The target was a TNase-like domain-containing protein from Nostocales, possibly a single domain of a longer chain. Its binding site combined a loop rich in charged residues (R91, E93, E94, E95), a hydrophobic patch (F80, F97, V123) and a helical surface bearing R104, Q126 and M130.

Target sequence: MPLSEDWTVASVADGDTITVKRDGETKKIRFCGIDAVEKQQKLGPQAKTYLQSLIDKGDGTVMVIPIEQDKYGRTVAEVFVKPRPGTPGYRSEEEIFLNGDMVRAGFARHYTRYSNNCPNKVVIEQSEQMAIASKAGVWNDPNAVPPWEFRKQKR

The binder was a nanobody, numbered sequentially rather than by an antibody scheme.

Starting sequence: QVQLVETGGGLVQAGGSLRLSCATSGFDILLYRVGWYRQAPGKERELVASISLSGRLKYADSVKGRFTISRDNAKNTISLEMNSLKPDDTAVYYCNIRDPYKPGLDNWGQGTQVTVSS

Folding the sequences together gives this model.
């Protein structure tokens, strides 16, 4: 039985990093298997805003499945939102997979080097193919640079 | 274009078991929620079981403890193990896959008949 944990989002740092809190405990969450556009990249502000809008559909509550900790002390996780009942476009009992939806919307890429431990790696990969086919987000910009390449260029 | 094919139905005596499978083509089982429904003659279609990507399960009260839904990514299938079958379980069973990006468009198979005799 998978054991997701319910947390309240305290802040959204960018399109793949959030801070969550529960009962006085605080965690920094890094989304498993994806790499969102950096804040300074063309779509950085939009990626953050889009992630916030998904979180808002569940009144700031997220379901977290922790996978591992990285060397920076962040919890690498799969993160879901259960929209409020009656939210347009969603049935009762439906969930939004935030990792996958950030990729489908074109605000993040599948980070294949680091996705092997993600339980829903295949969903992340398919979400990227959907984003490419629909030219969502970064896929509508032939000059877009992947975040990992952008970070190298800043050195 | 998604196609769904349910298999595994048949005639079984009360107390018996069946395993239903739903195979997909033109679509991966990667959509965010998949489920099994059933419809007996003269009744409305009802949810039997569903499973989300987070692994959260929902079962109709009438089947809890007897039925188990699962996903098999390697076979691209969704299965329903049905144990301790009762005559009241007699129905056409359908798998359903909902596309979260095209609301209002459900994908249904043609169904598989399950008949449980006394």
């Amino acid at each position: 039985m998978p054991l997701s944990e319910d947390w309240t989002v305290a802040s959204v740092a960018d399109g793949d990093t959030i801070t969550v809190k529960r009962d006085g405990e605080t965690k920094k969450i890094r989304f498993c298997g994806i790499d969102a556009v950096e804040k300074q990249q063309k779509l950085g502000p939009q990626a953050k805003t889009y992630l916030q809008s998904l979180i808002d559909k569940g009144d700031g509550t997220v379901m977290v499945i922790p996978i591992e900790q990285d060397k920076y002390g962040r919890t690498v996780a799969e993160v879901f939102v259960k929209p409020r009942p009656g939210t347009p476009g969603y049935r009762s009992e439906e969930e939004i997979f935030l990792n996958g939806d950030m990729v489908r919307a074109g605000f993040a890429r599948h980070y294949t080097r680091y996705s092997n431990n993600c339980p829903n790696k295949v969903v992340i990969e398919q979400s990227e193919q959907m984003a490419i086919a629909s030219k969502a987000g970064v896929w509508n910009d032939p000059n877009a640079v992947p975040p990992w390449e952008f970070r190298k260029q800043k050195r | 274009q998604v196609q769904l094919v349910e298999t595994g139905g048949g005639l079984v005596q009360a107390g018996g078991s069946l395993r239903l499978s739903c195979a997909t083509s033109g679509f991966d089982i990667l959509l965010y929620r998949v489920g099994w429904y059933r419809q007996a003659p003269g009744k409305e279609r009802e949810l039997v079981a569903s499973i989300s990507l987070s692994g959260r399960l929902k079962y109709a009260d009438s089947v809890k403890g007897r039925f188990t839904i699962s996903r098999d990514n390697a076979k691209n299938t969704i299965s329903l193990e049905m144990n301790s079958l009762k005559p009241d379980d007699t129905a056409v069973y359908y798998c359903n896959i909902r596309d979260p990006y095209k609301p209002g468009l459900d994908n249904w198979g043609q169904g598989t008949q399950v008949t449980v005799s006394s």

All structures and effects on binding were computed by structure prediction, not measured. Each candidate was built from, and compared with, the best design so far, called the parent.

The first candidate combined S54G in CDR2 with R98N and D106E in CDR3, and ranked far worse than the starting design. It could not be placed reliably on the target. In the parent, S54 had hydrogen-bonded to target E95, while R98 and D106 had formed salt bridges with target E94 and R91. Glycine lacks the hydroxyl and asparagine the charge, so those losses were plausible causes, though neither was tested alone.

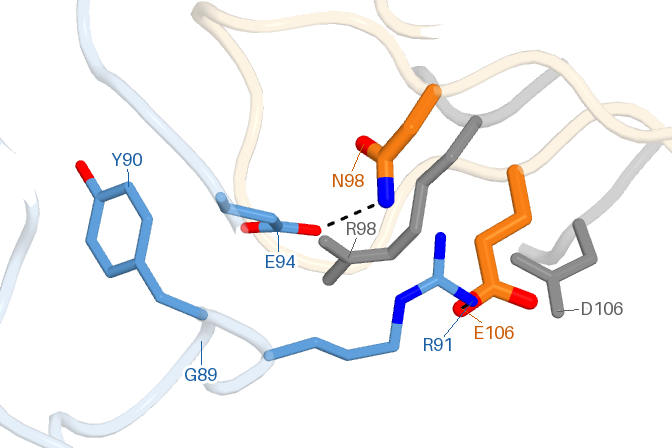
R98N and D106E near target G89, R91 and E94, with old side chains in gray, new ones in orange and target residues in blue. Each close-up shows one of several predicted models, with close polar atoms joined by dashes; only those that persist from model to model count as bonds in the text.

R56Y in CDR2, together with R98W and D106W, was predicted to weaken binding greatly, and the binding mode was again uncertain. R56 had paired with target D6, so each replacement exchanged a salt-bridging side chain for a bulky, neutral aromatic. Such rings were probably a poor substitute against so charged a surface.

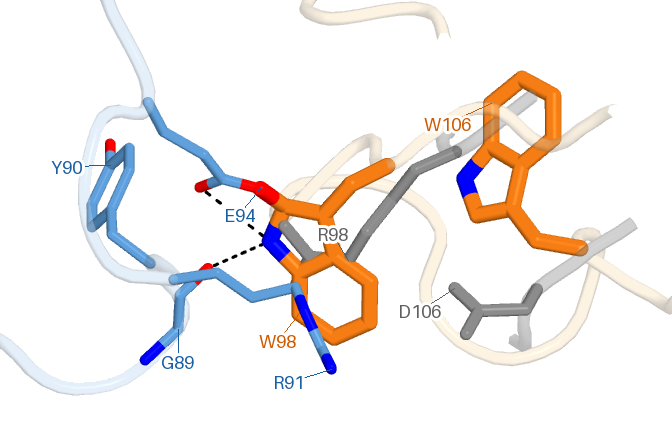
R98W and D106W beside target G89, R91 and E94.

On its own, L30P in CDR1 was predicted to be neutral. Leucine had rested against target V122, V123 and Q126, whereas proline lay against M130. Either one nonpolar contact compensated for the other, or this position contributed little. The starting design remained the parent.

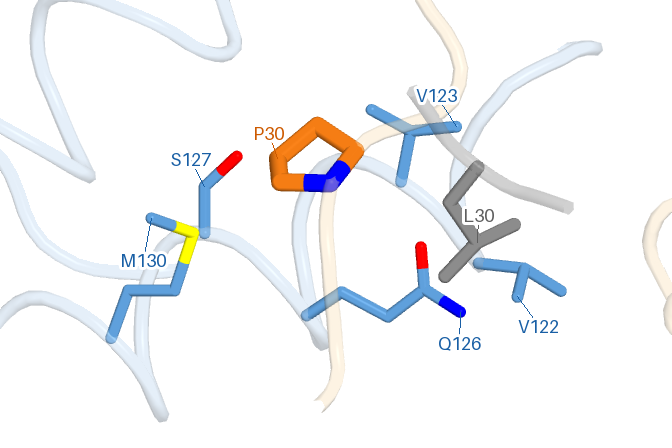
L30P with target V122, V123, Q126 and M130.

A candidate carrying S52F and K58Y in CDR2 and K102I in CDR3 was predicted to bind more tightly. S52 had hydrogen-bonded to target E95; phenylalanine instead lay across E93, E94 and E95. Y58 kept lysine's packing against target E93 without the salt bridge, and I102 just grazed target M130. Glutamates have nonpolar stems that a ring can cover, which may explain the gain, although the credit could not be divided. All three replacements were carried forward.

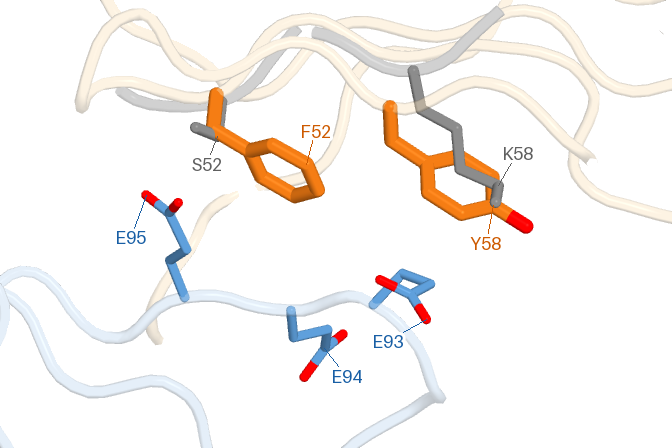
S52F and K58Y alongside target E93, E94 and E95.

Pairing L30F with L53D in CDR2 gave a candidate that ranked far worse, with no dependable model of the complex. L30 had by then only brushed target V123, but L53 had nestled against target F97 and V123. Burying a carboxylate among hydrophobic residues is costly, making L53D the likelier culprit, though the larger ring at 30 may also have interfered.

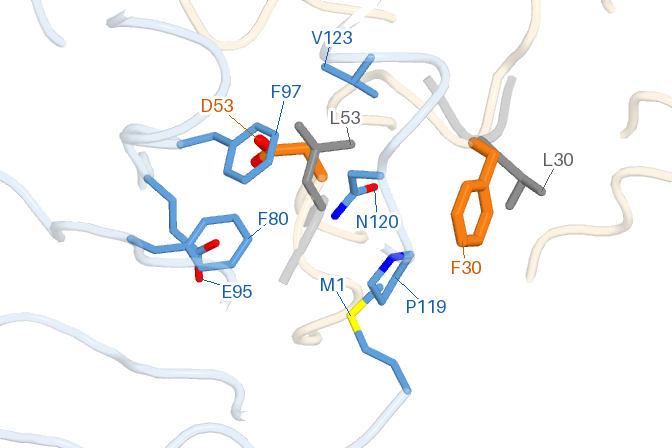
L53D and L30F, laid onto the parent's pose, near target F80, F97, N120 and V123.

Together, L31V in CDR1, L53M and S54M were predicted to diminish binding sharply. L31 had spanned target V122, V123 and Q126, but the shorter valine reached only Q126. M53 kept target F97 while losing V123 and the backbone hydrogen bond to N120. M54 touched target F80 and N120 but could not reproduce serine's hydrogen bond to E95. Binder D28 and R33 found new contacts, apparently without compensating. Hydrophobicity alone did not seem sufficient here.

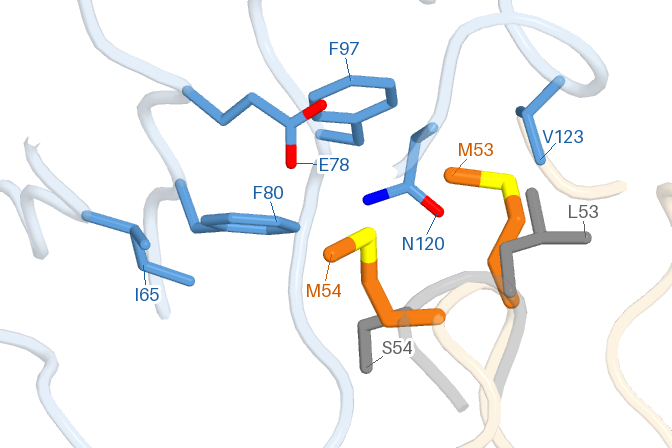
L53M and S54M near target F80, F97, N120 and V123, with the old binder laid onto the new pose.

The combination of R33P in CDR1, Y58K and D106S was predicted to be deleterious. Proline removed an arginine from the vicinity of target R91, which might have eased repulsion, but serine gave up the salt bridge to that same residue. K58 still lay against target E93. The binder also shifted, separating L31, F52 and L53 from target V123, E94 and F97, respectively, so the penalty may have been spread across the interface.

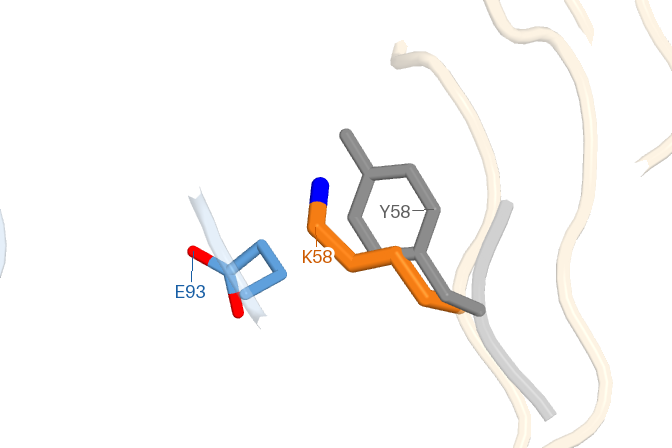
Y58K next to target E93.

With L31V, L53D and S54W, predicted binding was much weaker, and no convincing arrangement of the two proteins emerged. The candidate shortened the leucine on target V122 and V123, put a charge where L53 had met F97, and exchanged the hydroxyl bonded to E95 for a large ring. Any of these could have disrupted the fit.

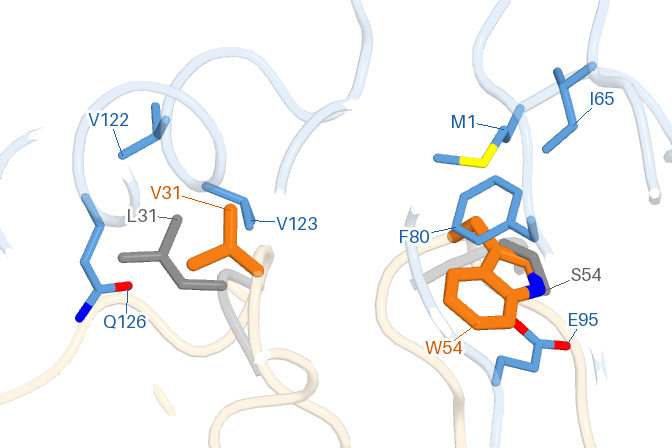
S54W and L31V, laid onto the parent's pose, with target F80, E95, V122, V123 and Q126.

The candidate with F52K, R56N and R98K ranked worse. K52 gained a salt bridge and a hydrogen bond to target E93, but lost the ring's contact with E94. R56, which in this parent paired with target E95, became an asparagine offering only a hydrogen bond. K98 preserved the salt bridge to target E94. The new ion pair at 52 evidently did not offset the other changes.

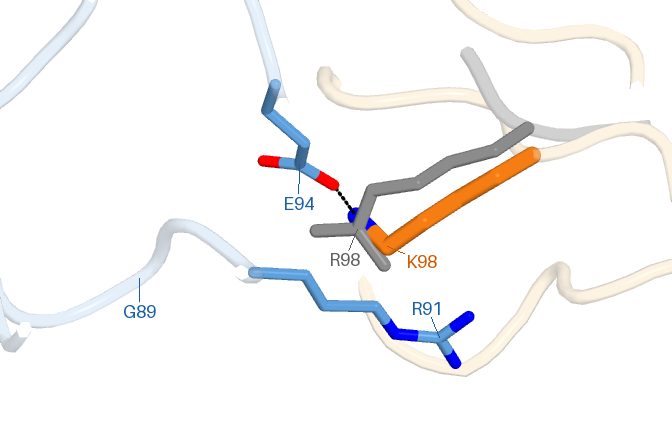
R98K beside target G89, R91 and E94.

G104D in CDR3 left predicted binding essentially unchanged. Neither glycine nor aspartate made a lasting contact with the target, so the added charge presumably had little to act on. The replacement was not kept.

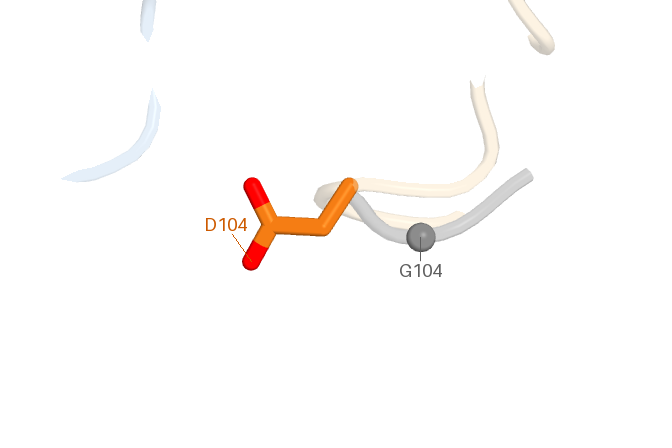
G104D, with no target residue close enough to be drawn.

Introducing L31R, G55R in CDR2 and Y101N in CDR3 was predicted to boost binding. R31 kept target V122 and Q126 but lost V123, and R55 only skimmed target M1, P2 and P119. Tyrosine at 101 had leaned on target G100, D101, R104 and S127; the smaller asparagine retained R104 and hydrogen-bonded to S127. Framework Y37 also gained a hydrogen bond to target R91. These polar contacts may have outweighed the lost packing, though no replacement was isolated. This candidate became the parent.

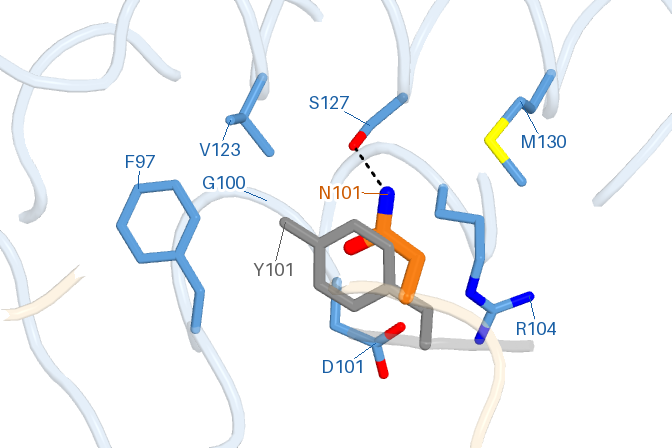
Y101N among target F97, G100, D101, R104 and S127.

Next, the reversion R31L was joined with D99H in CDR3, and the pair was predicted to be beneficial. Leucine recovered the contact with target V123, suggesting that arginine had not driven the preceding gain. D99 had made no persistent contact, whereas histidine hydrogen-bonded to target Q126 and lay against M130. Nearby, N101 traded its bond to target S127 for one to the F97 backbone, and I102 reached target R104. Both replacements were retained, their separate contributions unknown.

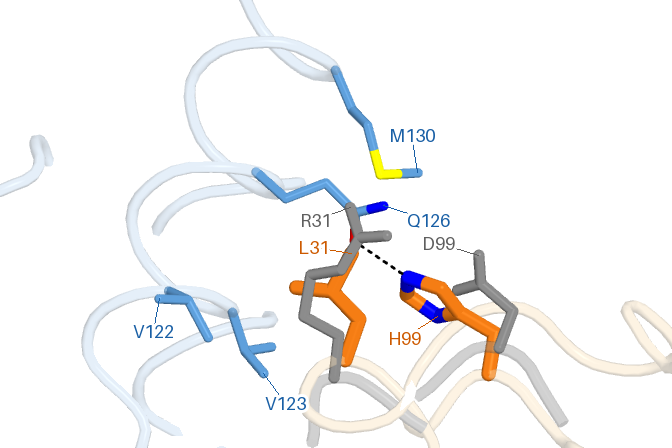
R31L and D99H with target V122, V123, Q126 and M130.

D106E alone was predicted to strengthen binding. Both acids formed a salt bridge with target R91, but glutamate's extra methylene may have allowed better geometry. Binder R98 also settled against target R91, while H99 lost contact with target M130. The same replacement had appeared in the first candidate, whose poor result therefore probably came from its companions or its different parent. E106 was carried forward.

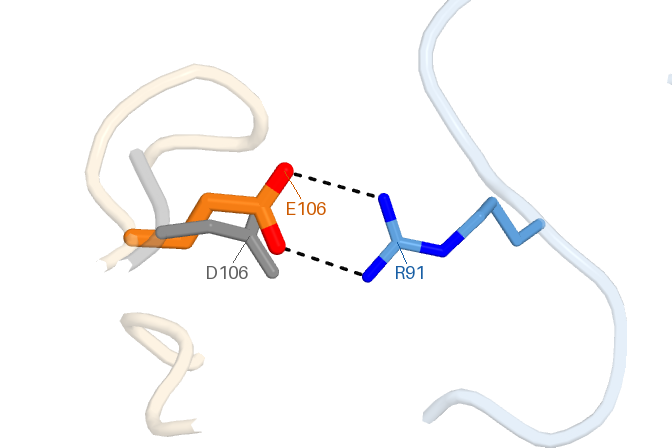
D106E and target R91.

The conservative replacement R55K ranked worse, and the parent kept its arginine. Neither side chain held a steady contact with the target, so direct interactions did not explain the result. Elsewhere, L31 left target Q126, and hydrogen bonds from L53 to target N120 and from R98 to target G89 disappeared, while S54 and N101 gained contacts. An indirect effect was possible.

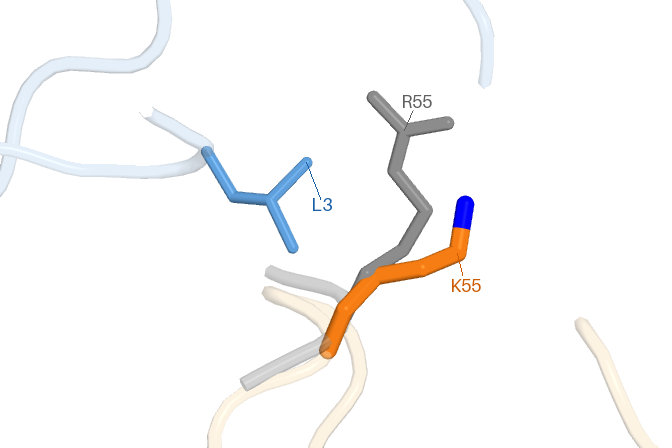
R55K with target L3.

A candidate combining F52Y, L53H and N101K was predicted to bind far more weakly, and its position on the target was unresolved. Tyrosine preserved the ring at 52, but histidine brought polarity to where leucine had met target F80 and V123. Lysine removed the amide bonded to the target's F97 backbone and added positive charge near target R104. These two changes seemed the likelier causes.

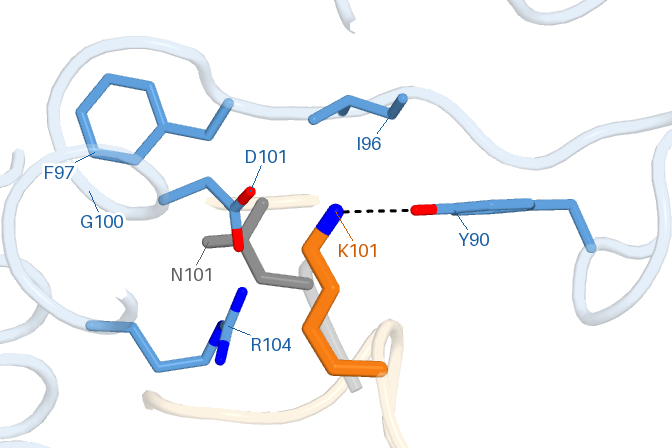
N101K near target F97, G100, D101 and R104.

L30A, F52Y and Y58F together ranked about level with the parent and were not adopted. Alanine, like leucine, made only glancing contact with target V122 and V123. Y52 kept the contacts with target E93, E94 and E95 and added a hydrogen bond to the E93 backbone, while F58 covered E93 as tyrosine had. Unless opposing effects cancelled, the rings mattered more than their hydroxyls.

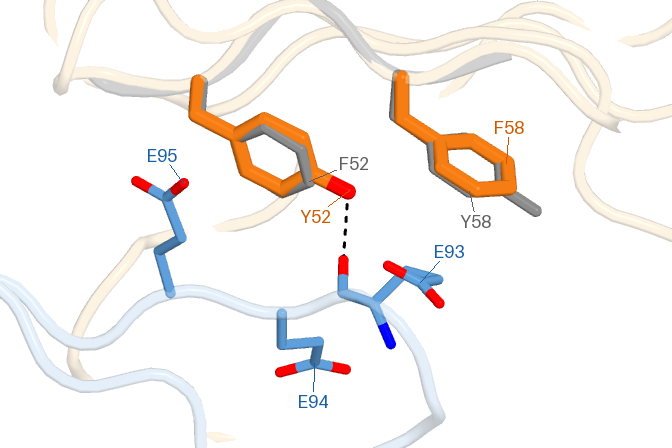
F52Y and Y58F alongside target E93, E94 and E95.

The best design overall was thus the candidate that introduced D106E alone. Relative to the start, it carried S52F, G55R, K58Y, D99H, Y101N, K102I and D106E. It ranked far better than the starting design, and its interface was modelled with confidence.

Final sequence: QVQLVETGGGLVQAGGSLRLSCATSGFDILLYRVGWYRQAPGKERELVASIFLSRRLYYADSVKGRFTISRDNAKNTISLEMNSLKPDDTAVYYCNIRHPNIPGLENWGQGTQVTVSS

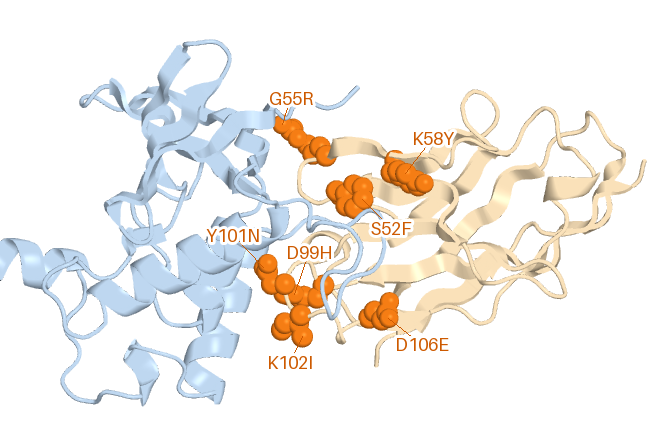
The final complex, with the target in pale blue, the binder in pale orange and the side chains that differ from the start as orange spheres.

At the target's charged loop, the predictions favored a mixture of rings and matched charges: aromatics at binder positions 52 and 58 over target E93 to E95, R56 paired with target E93 and E95, R98 with target E94, and an acid at 106, preferably glutamate, with target R91. At the hydrophobic patch they favored leucines at binder positions 31 and 53, with the small S54 beside target F80 and bonded to E95. Along the helical surface, the preferred combination was binder H99 bonded to target Q126, N101 bonded to the target's F97 backbone, and I102 against target R104 and M130. Arginine was preferred to lysine at binder position 55, for unclear reasons.

Binder position 104 accepted aspartate, and position 30 accepted proline or alanine. The changes to avoid, according to the predictions, were replacing L53, especially with a polar or charged residue, replacing S54, shortening L31 to valine, and removing the charges at 56, 98 or 106. Every candidate containing one of these ranked worse, although each also carried other replacements, so the individual penalties remained inferences.